The target is a pectinesterase inhibitor domain-containing protein from Linum tenue, or possibly one domain of it. The site is a helical surface rich in arginine and lysine, with some nonpolar side chains among them, and the binder is a 119-residue nanobody. All structures here are modelled, and whether a mutation strengthens, weakens or maintains binding is computed rather than measured.

Target sequence: MEDLVGVSMKLTARNATRIVKRISRMLITRGAAMDPYCRHALGDCLELYADAKGELNDAAKDVFEYRDCFKANVEVSAAMDSASTCEDGFRERRYRSGHPLAVENEVFFRLTAVLLSFINMLHYN

Starting nanobody: QVKLQESGGGLVQPGESLTLSCAVSVRGGYIDEMGWYRQAPGKQREMVASINDFFNPLYLDSVKGRFTVSRDNTKNTVKLQMNSLKPEDTAIYYCNADIAEGLDSYDYWGQGTQVTVSS

Modelled complex:
């Protein structure tokens, strides 16, 4: 079970890192031509995913160094909420479908859900 | 060790085309993003195009519609098709790869290839 948690944690944390770097590239390449609502929403998502990256790093320490699966569950749940909150930011405006992070938000949400399931199995043995 | 090998630069006339190619040698790493940056004399390096592992490209607005980035994950190669070249495209073009290592990823750079569009 620890091997599955380790692999899932690694993939999820790497996915968060990729999303942060991808958003940064969008903001750099699209510049002043980008719709102000899209730029604002991307900026919010950048902060949300940067926070999620930190939460996943902390969760890895809590599982493997401190054996605190309860705290790790809280941290991964907070990271999962970053994807939902980022998605909600786009849907509130006029980017209901085809917005630039729709796939990233869905994949990250699913990865955090799988990671939570594995952490919960480790907690129960 | 990561190595990036660029090819395809040269001297061309305005309106002509060039294809840049870059092969990435990596052992045990996963390539998250590949792309091309350029630096003209006296200017800062700027991102021209990038492409992620889902094949979704990003382009600098001034090259959109003229340049096409593509990647081949079997060969770990990124290409930049540059059409309708203008004198303002004159720069050193650098290959870039963002390679995953553990929970983080790191940018690696080629040595650059010169593209010159005569005025």
């Amino acid at each position: 079970m620890e091997d599955l948690v380790g692999v899932s944690m690694k993939l999820t944390a790497r996915n968060a890192t990729r999303i942060v770097k991808r958003i940064s590239r969008m903001l750099i390449t699209r510049g002043a031509a980008m719709d102000p609502y899209c730029r604002h929403a991307l900026g919010d998502c950048l902060e949300l995913y940067a926070d999620a990256k930190g939460e996943l790093n902390d969760a890895a320490k809590d599982v493997f160094e401190y054996r605190d699966c309860f705290k790790a569950n809280v941290e991964v749940s907070a990271a999962m909420d970053s994807a939902s909150t980022c998605e909600d930011g786009f849907r509130e405006r006029r980017y209901r479908s085809g917005h630039p992070l729709a796939v990233e938000n869905e994949v990250f949400f699913r990865l955090t859900a799988v990671l939570l399931s594995f952490i919960n199995m480790l907690h129960y043995n | 060790q990561v190595k990036l090998q660029e090819s395809g630069g040269g001297l061309v006339q305005p309106g002509e085309s060039l294809t840049l190619s870059c092969a990435v040698s990596v052992r045990g790493g996963y390539i998250d993003e590949m792309g091309w940056y350029r630096q003209a004399p006296g200017k800062q390096r700027e991102m021209v195009a990038s492409i992620n592992d889902f094949f979704n490209p990003l382009y600098l607005d001034s090259v959109k519609g003229r340049f096409t980035v593509s990647r081949d994950n079997t060969k770990n190669t990124v290409k930049l098709q540059m059409n309708s070249l203008k004198p303002e495209d004159t720069a050193i073009y650098y290959c870039n790869a963002d390679i995953a290592e553990g929970l983080d990823s790191y940018d690696y750079w080629g040595q650059g290839t010169q593209v010159t569009v005569s005025s």

Numbering runs sequentially along each chain, with no antibody scheme. Each mutant is made from the current lead, initially the starting nanobody, and compared with it. All mutations are in the nanobody.

At the outset, the nanobody's Asp32 and Glu33 in CDR1 form salt bridges with target Arg18 and Arg25, respectively. Leu58 in CDR2 rests against target Arg22, Arg25 and Met26, while CDR3 reaches target residues including Lys10, Thr17, Lys21 and Lys53.

What does p.Asn52Lys do in CDR2?

Prediction: Binding is much weaker. Asn52 only grazes target Arg22, and with lysine there the nanobody cannot be placed reliably on the target. A longer, positive side chain may be hard to fit beside an arginine.

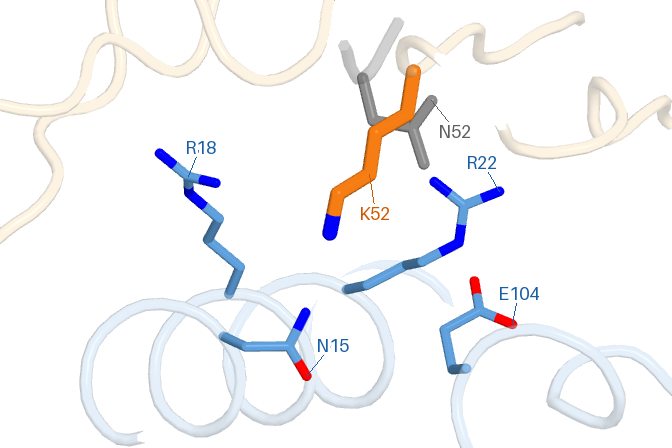
The site of p.Asn52Lys near target Arg18, Arg22 and Glu104, with the old side chain in gray, the new one in orange and target residues in blue. These views use one predicted model apiece and draw its polar contacts as dashes; a bond that most other predictions lack is treated as absent in the text.

How does p.Glu33Gln, in CDR1, compare?

Prediction: This mutant binds far worse. Glu33 lies against target Arg25 and forms a salt bridge with it, whereas the mutant has no dependable binding arrangement. Glutamine is nearly the same shape but neutral, which suggests that the charge matters.

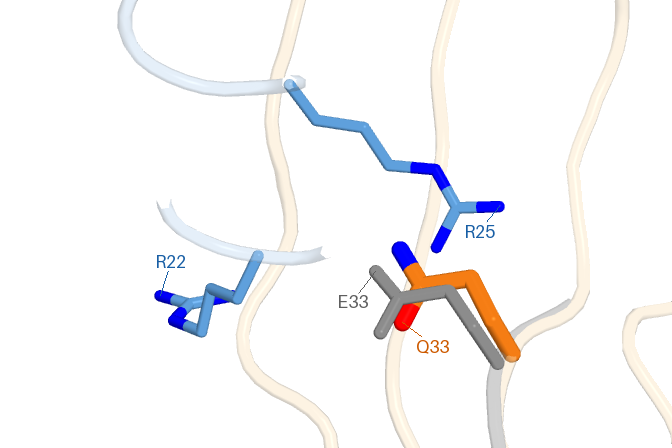
The p.Glu33Gln mutation with target Arg22 and Arg25.

What about p.Asp32Tyr + p.Asp104Thr + p.Asp107Trp, across CDR1 and CDR3?

Prediction: Binding is far weaker. In the lead, Asp32 pairs with target Arg18, Asp104 pairs with target Lys53, and Asp107 brushes target Lys21 and Arg25. The mutant's placement is uncertain. Removing so much negative charge opposite a positive surface could be costly, but no single mutation can be blamed.

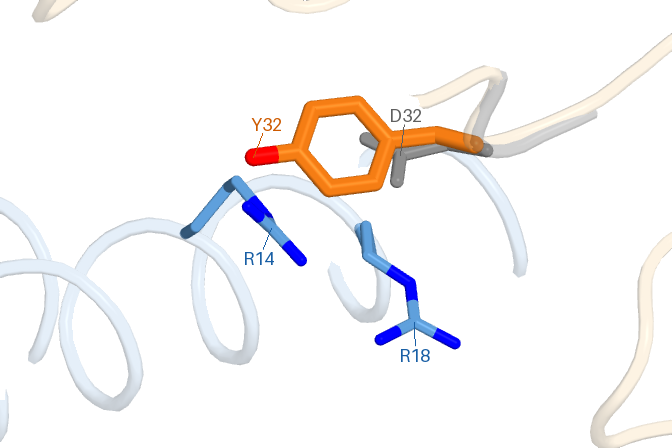
The p.Asp32Tyr mutation near target Arg14 and Arg18, with the mutant laid onto the earlier design's pose.

What happens with p.Asn56Leu in CDR2?

Prediction: The nanobody binds worse. Asn56 has a backbone hydrogen bond with target Arg22, and the leucine version yields no trustworthy complex. A branched, nonpolar side chain may suit this polar spot poorly.

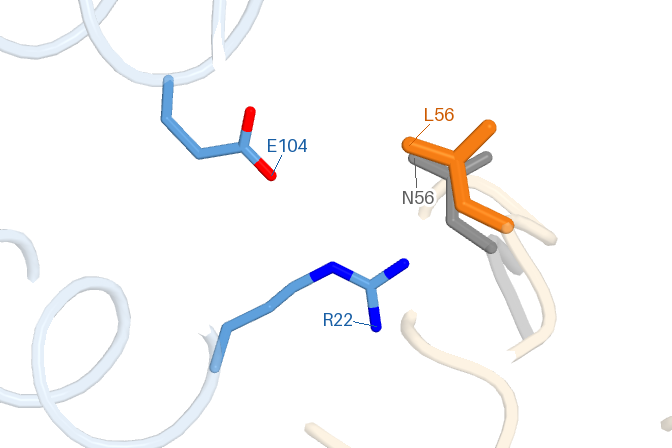
The p.Asn56Leu mutation beside target Arg22 and Glu104.

And p.Tyr59Asp, further along CDR2?

Prediction: Binding is about the same. Tyr59 only skims target Thr29, and aspartate makes no lasting contact, although the nanobody's Phe55 now meets target Val107. Extra negative charge seems to offer little without a partner in reach. The starting nanobody remains the lead.

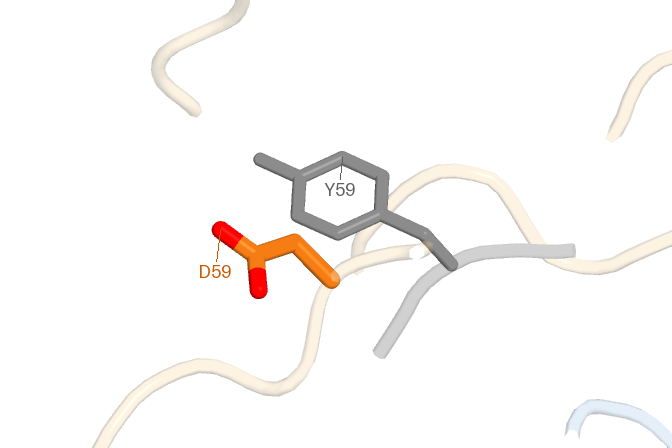
The p.Tyr59Asp mutation, with no target residue close enough to be drawn.

How does p.Asn52Leu fare in CDR2?

Prediction: Much weaker binding results. As with lysine, asparagine's light touch on target Arg22 gives way to a complex too uncertain to interpret. Leucine is neutral, so charge repulsion cannot explain both results. The position may need a compact polar side chain.

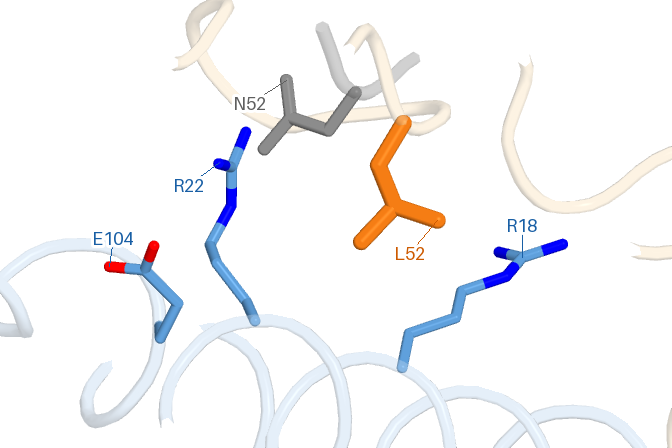
The p.Asn52Leu mutation near target Arg18, Arg22 and Glu104.

What comes of p.Asp32Gly + p.Ser50Thr + p.Tyr59His, in CDR1 and CDR2?

Prediction: The combination binds much worse. Glycine cannot reproduce Asp32's salt bridge with target Arg18, while Ser50 and Tyr59 have only marginal contact with target Arg25 and Thr29, respectively. No clear binding mode emerges, and the individual effects cannot be separated.

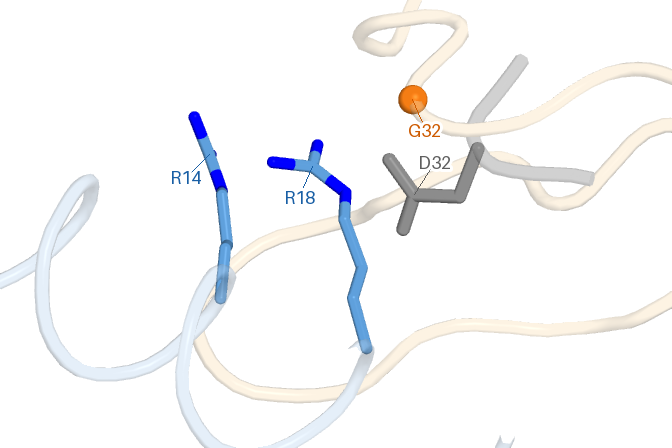
The p.Asp32Gly mutation near target Arg14 and Arg18.

What about p.Asn56Glu + p.Leu58His + p.Leu103Lys, in CDR2 and CDR3?

Prediction: Binding is much weaker, and the mutant's position on the target is unresolved. In the lead, Asn56 hydrogen-bonds with target Arg22, Leu58 nestles against target Arg22, Arg25 and Met26, and Leu103 lies on target Lys10 and Ala13. Making both leucines polar may sacrifice useful packing, and it puts a positive charge near Lys10, though any of the mutations could be responsible.

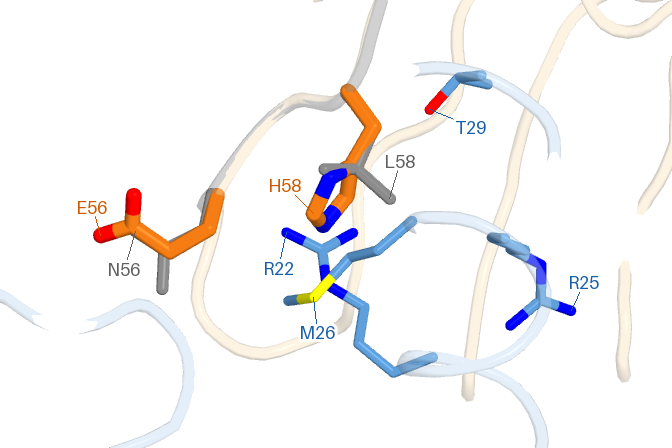
The p.Leu58His and p.Asn56Glu mutations near target Arg22, Arg25, Met26 and Thr29, with the mutant laid onto the earlier design's pose.

What does p.Asn56Gln + p.Ala100Gly + p.Leu103Tyr do in the same loops?

Prediction: Binding is much stronger, and this mutant becomes the current lead. Gln56 keeps the backbone hydrogen bond with target Arg22, and Gly100, like alanine, just brushes target Arg14. Tyr103 gives up leucine's backbone hydrogen bond with target Thr17 but extends its packing from Lys10 and Ala13 to Met9 and Ala60.

A broad ring covering more nonpolar surface is a plausible explanation. Still, the mutations arrive together, so the credit belongs to the set.

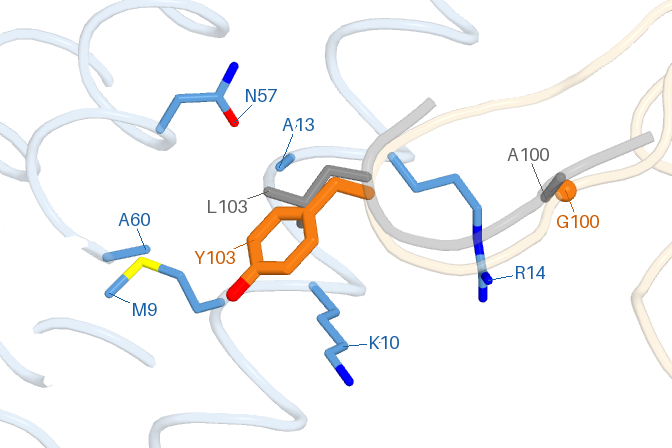
The p.Leu103Tyr and p.Ala100Gly mutations with target Met9, Lys10, Ala13, Arg14, Asn57 and Ala60.

What is the effect of p.Tyr30Phe in CDR1?

Prediction: Binding is essentially unchanged. Tyr30 leans on target Arg14 in the starting design but has no persistent contact in the current lead, and neither does phenylalanine. The hydroxyl appears dispensable, and the lead stays as it is.

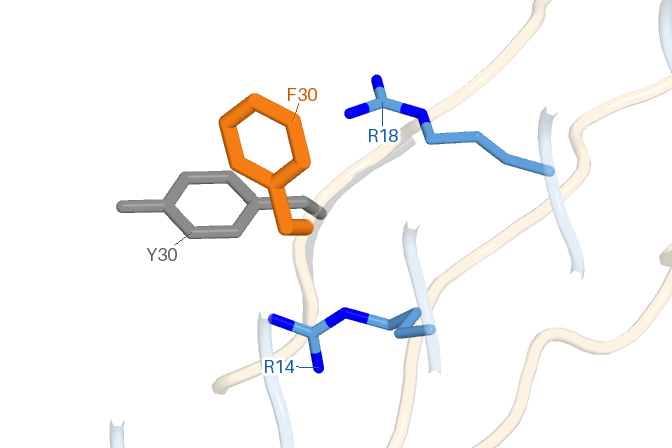
The p.Tyr30Phe mutation with target Arg14 and Arg18.

How about p.Ser105Val in CDR3?

Prediction: This mutant binds better and takes over as the lead. Serine hydrogen-bonds with target Lys21, whereas valine sits against target Arg14, Thr17 and Lys21. The nanobody's Asp98 and Asp107 also lose their salt bridges with Lys21.

Arginine and lysine have long hydrocarbon stems beneath their charged tips. Covering those stems with a nonpolar side chain seems to outweigh the polar contacts given up.

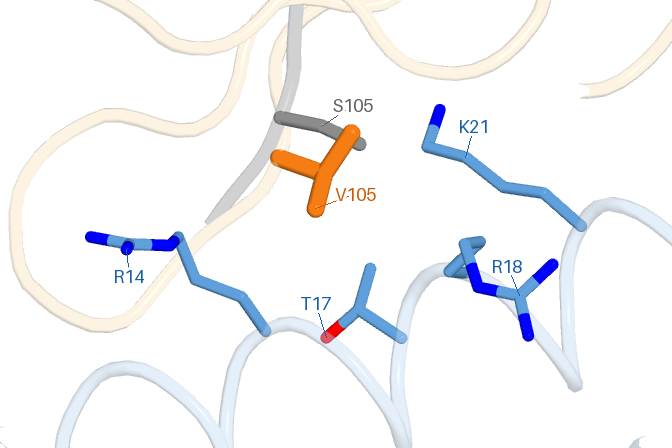
The p.Ser105Val mutation among target Arg14, Thr17, Arg18 and Lys21.

What happens next door, with p.Asp104Glu?

Prediction: There is no appreciable change in binding. Glutamate preserves the salt bridge with target Lys53 but lacks aspartate's hydrogen bond with target Thr17. Either acid appears to serve, and the lead keeps Asp104.

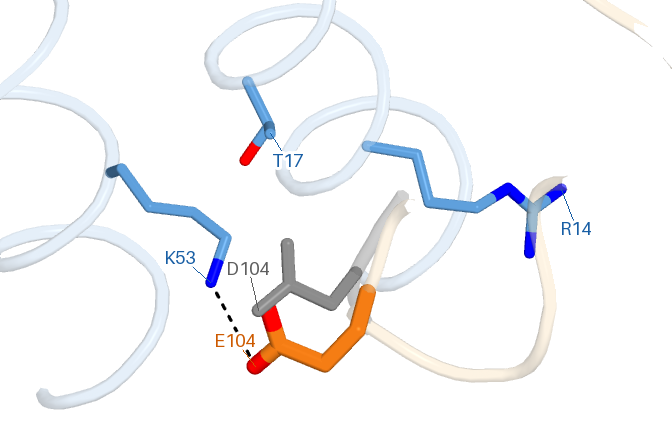
The p.Asp104Glu mutation with target Arg14, Thr17 and Lys53.

How does p.Asp32Asn + p.Tyr59Leu + p.Val105Ile, spanning all three CDRs, compare?

Prediction: It binds about as well as the lead, which stays in place. Asn32 remains against target Arg18, trading the salt bridge for a hydrogen bond. Leu59 grazes target Thr29 as tyrosine does, and Ile105 adds target Arg18 to valine's contacts.

Elsewhere, the nanobody's Phe54 settles against target Arg18 and Asp107 regains its salt bridge with target Lys21, while Asp104 loses its hydrogen bond with target Thr17. Gains and losses may cancel, but the result suggests that position 32 can manage without a charge.

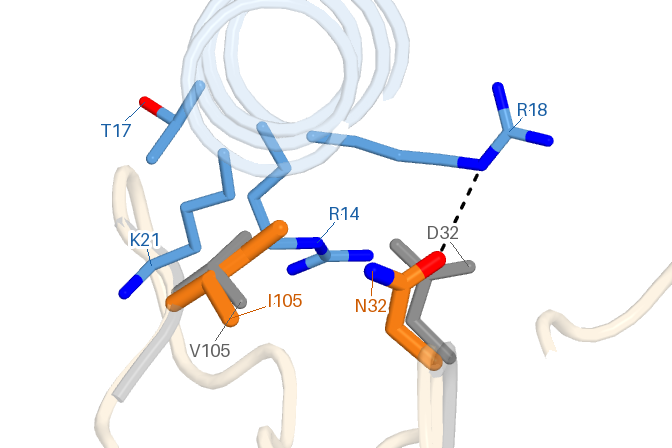
The p.Val105Ile and p.Asp32Asn mutations with target Arg14, Thr17, Arg18 and Lys21.

What does p.Phe54Tyr do in CDR2?

Prediction: Binding holds roughly level, so the lead keeps Phe54. Both rings make only glancing contact with target Arg18 and Val107, and the added hydroxyl finds no evident partner.

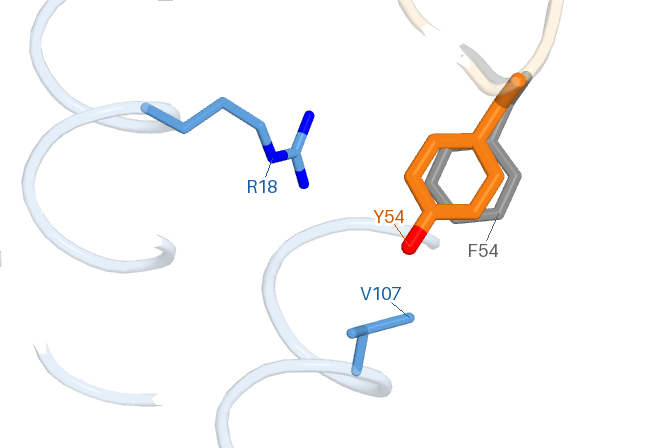
The p.Phe54Tyr mutation near target Arg18 and Val107.

And p.Gly102Thr, in CDR3?

Prediction: The nanobody binds far worse. Gly102 has a backbone hydrogen bond with target Arg14, while threonine loses it and only skims target Lys10 and Arg14. Glycine permits close approach and backbone angles that a branched residue resists, which may be what this loop needs.

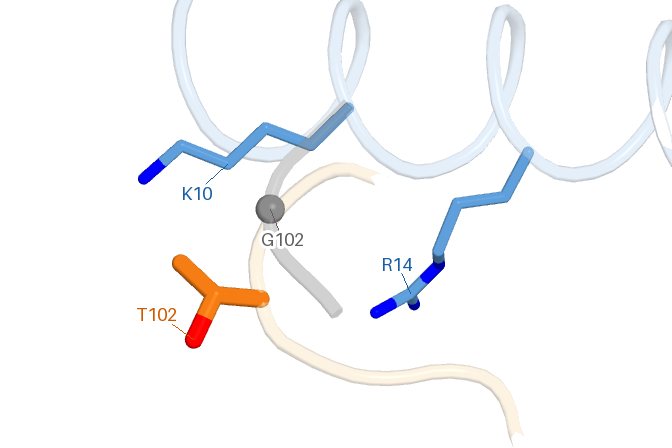
The p.Gly102Thr mutation with target Lys10 and Arg14.

What does p.Asp32Tyr do on its own in CDR1?

Prediction: Binding is stronger, making this mutant the new lead. Aspartate touches target Arg18 and forms a salt bridge with it, while tyrosine gives up the charge and lies against both Arg14 and Arg18. Aromatic rings often sit well against arginine, and the wider contact probably repays the lost bridge.

The same mutation appeared earlier alongside p.Asp104Thr + p.Asp107Trp, where predicted binding was far weaker. Those companions, or the different parent design, may account for the contrast.

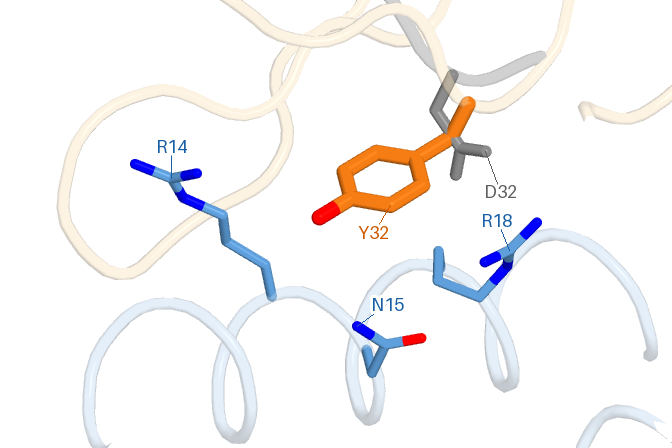
The p.Asp32Tyr mutation with target Arg14, Asn15 and Arg18.

That lead is the best design overall, carrying p.Asp32Tyr + p.Asn56Gln + p.Ala100Gly + p.Leu103Tyr + p.Ser105Val. It is predicted to bind far better than the starting nanobody, and its interface is modelled with confidence.

Final nanobody: QVKLQESGGGLVQPGESLTLSCAVSVRGGYIYEMGWYRQAPGKQREMVASINDFFQPLYLDSVKGRFTVSRDNTKNTVKLQMNSLKPEDTAIYYCNADIGEGYDVYDYWGQGTQVTVSS

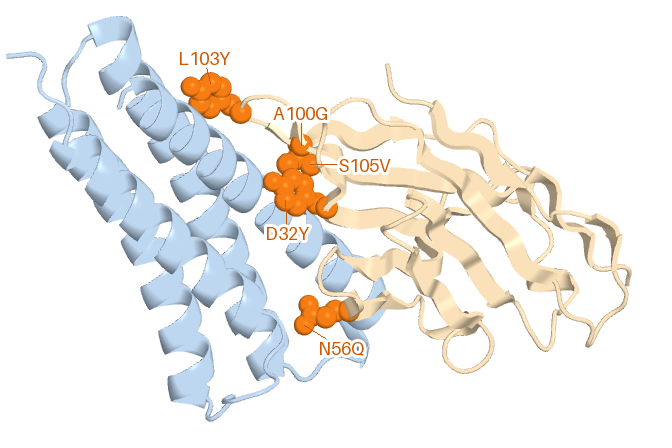
The whole final complex, with the target in pale blue, the nanobody in pale orange and the side chains that differ from the start as orange spheres.

So what does this target want? The predictions favor acidic side chains where they meet a positive partner directly. In the final model, the nanobody's Glu33 pairs with target Arg22 and lies against Arg25, and its charge looks especially worth keeping. Asp53, Asp61, Asp98 and Asp104 pair with target Arg18, Arg30, Arg25 and Lys53, respectively, and glutamate also serves at 104.

The predictions also favor covering this charged surface with rings and nonpolar groups: tyrosine at nanobody position 32 against target Arg14 and Arg18, and valine at 105 against target Arg14, Thr17 and Lys21. Tyr103, over target Met9, Lys10 and Ala60, is supported as part of a set with Gln56 and Gly100. The nanobody's Met47 and Leu58 supply further packing around target Arg25, though neither is tested alone.

Finally, the predictions favor keeping glycine at nanobody position 102, asparagine at 52 and an amide side chain at 56, while changes at 30, 54 and 59 offer little. They argue against neutralizing Glu33, putting lysine or leucine at 52, leucine at 56 or threonine at 102, and stripping several acidic side chains at once.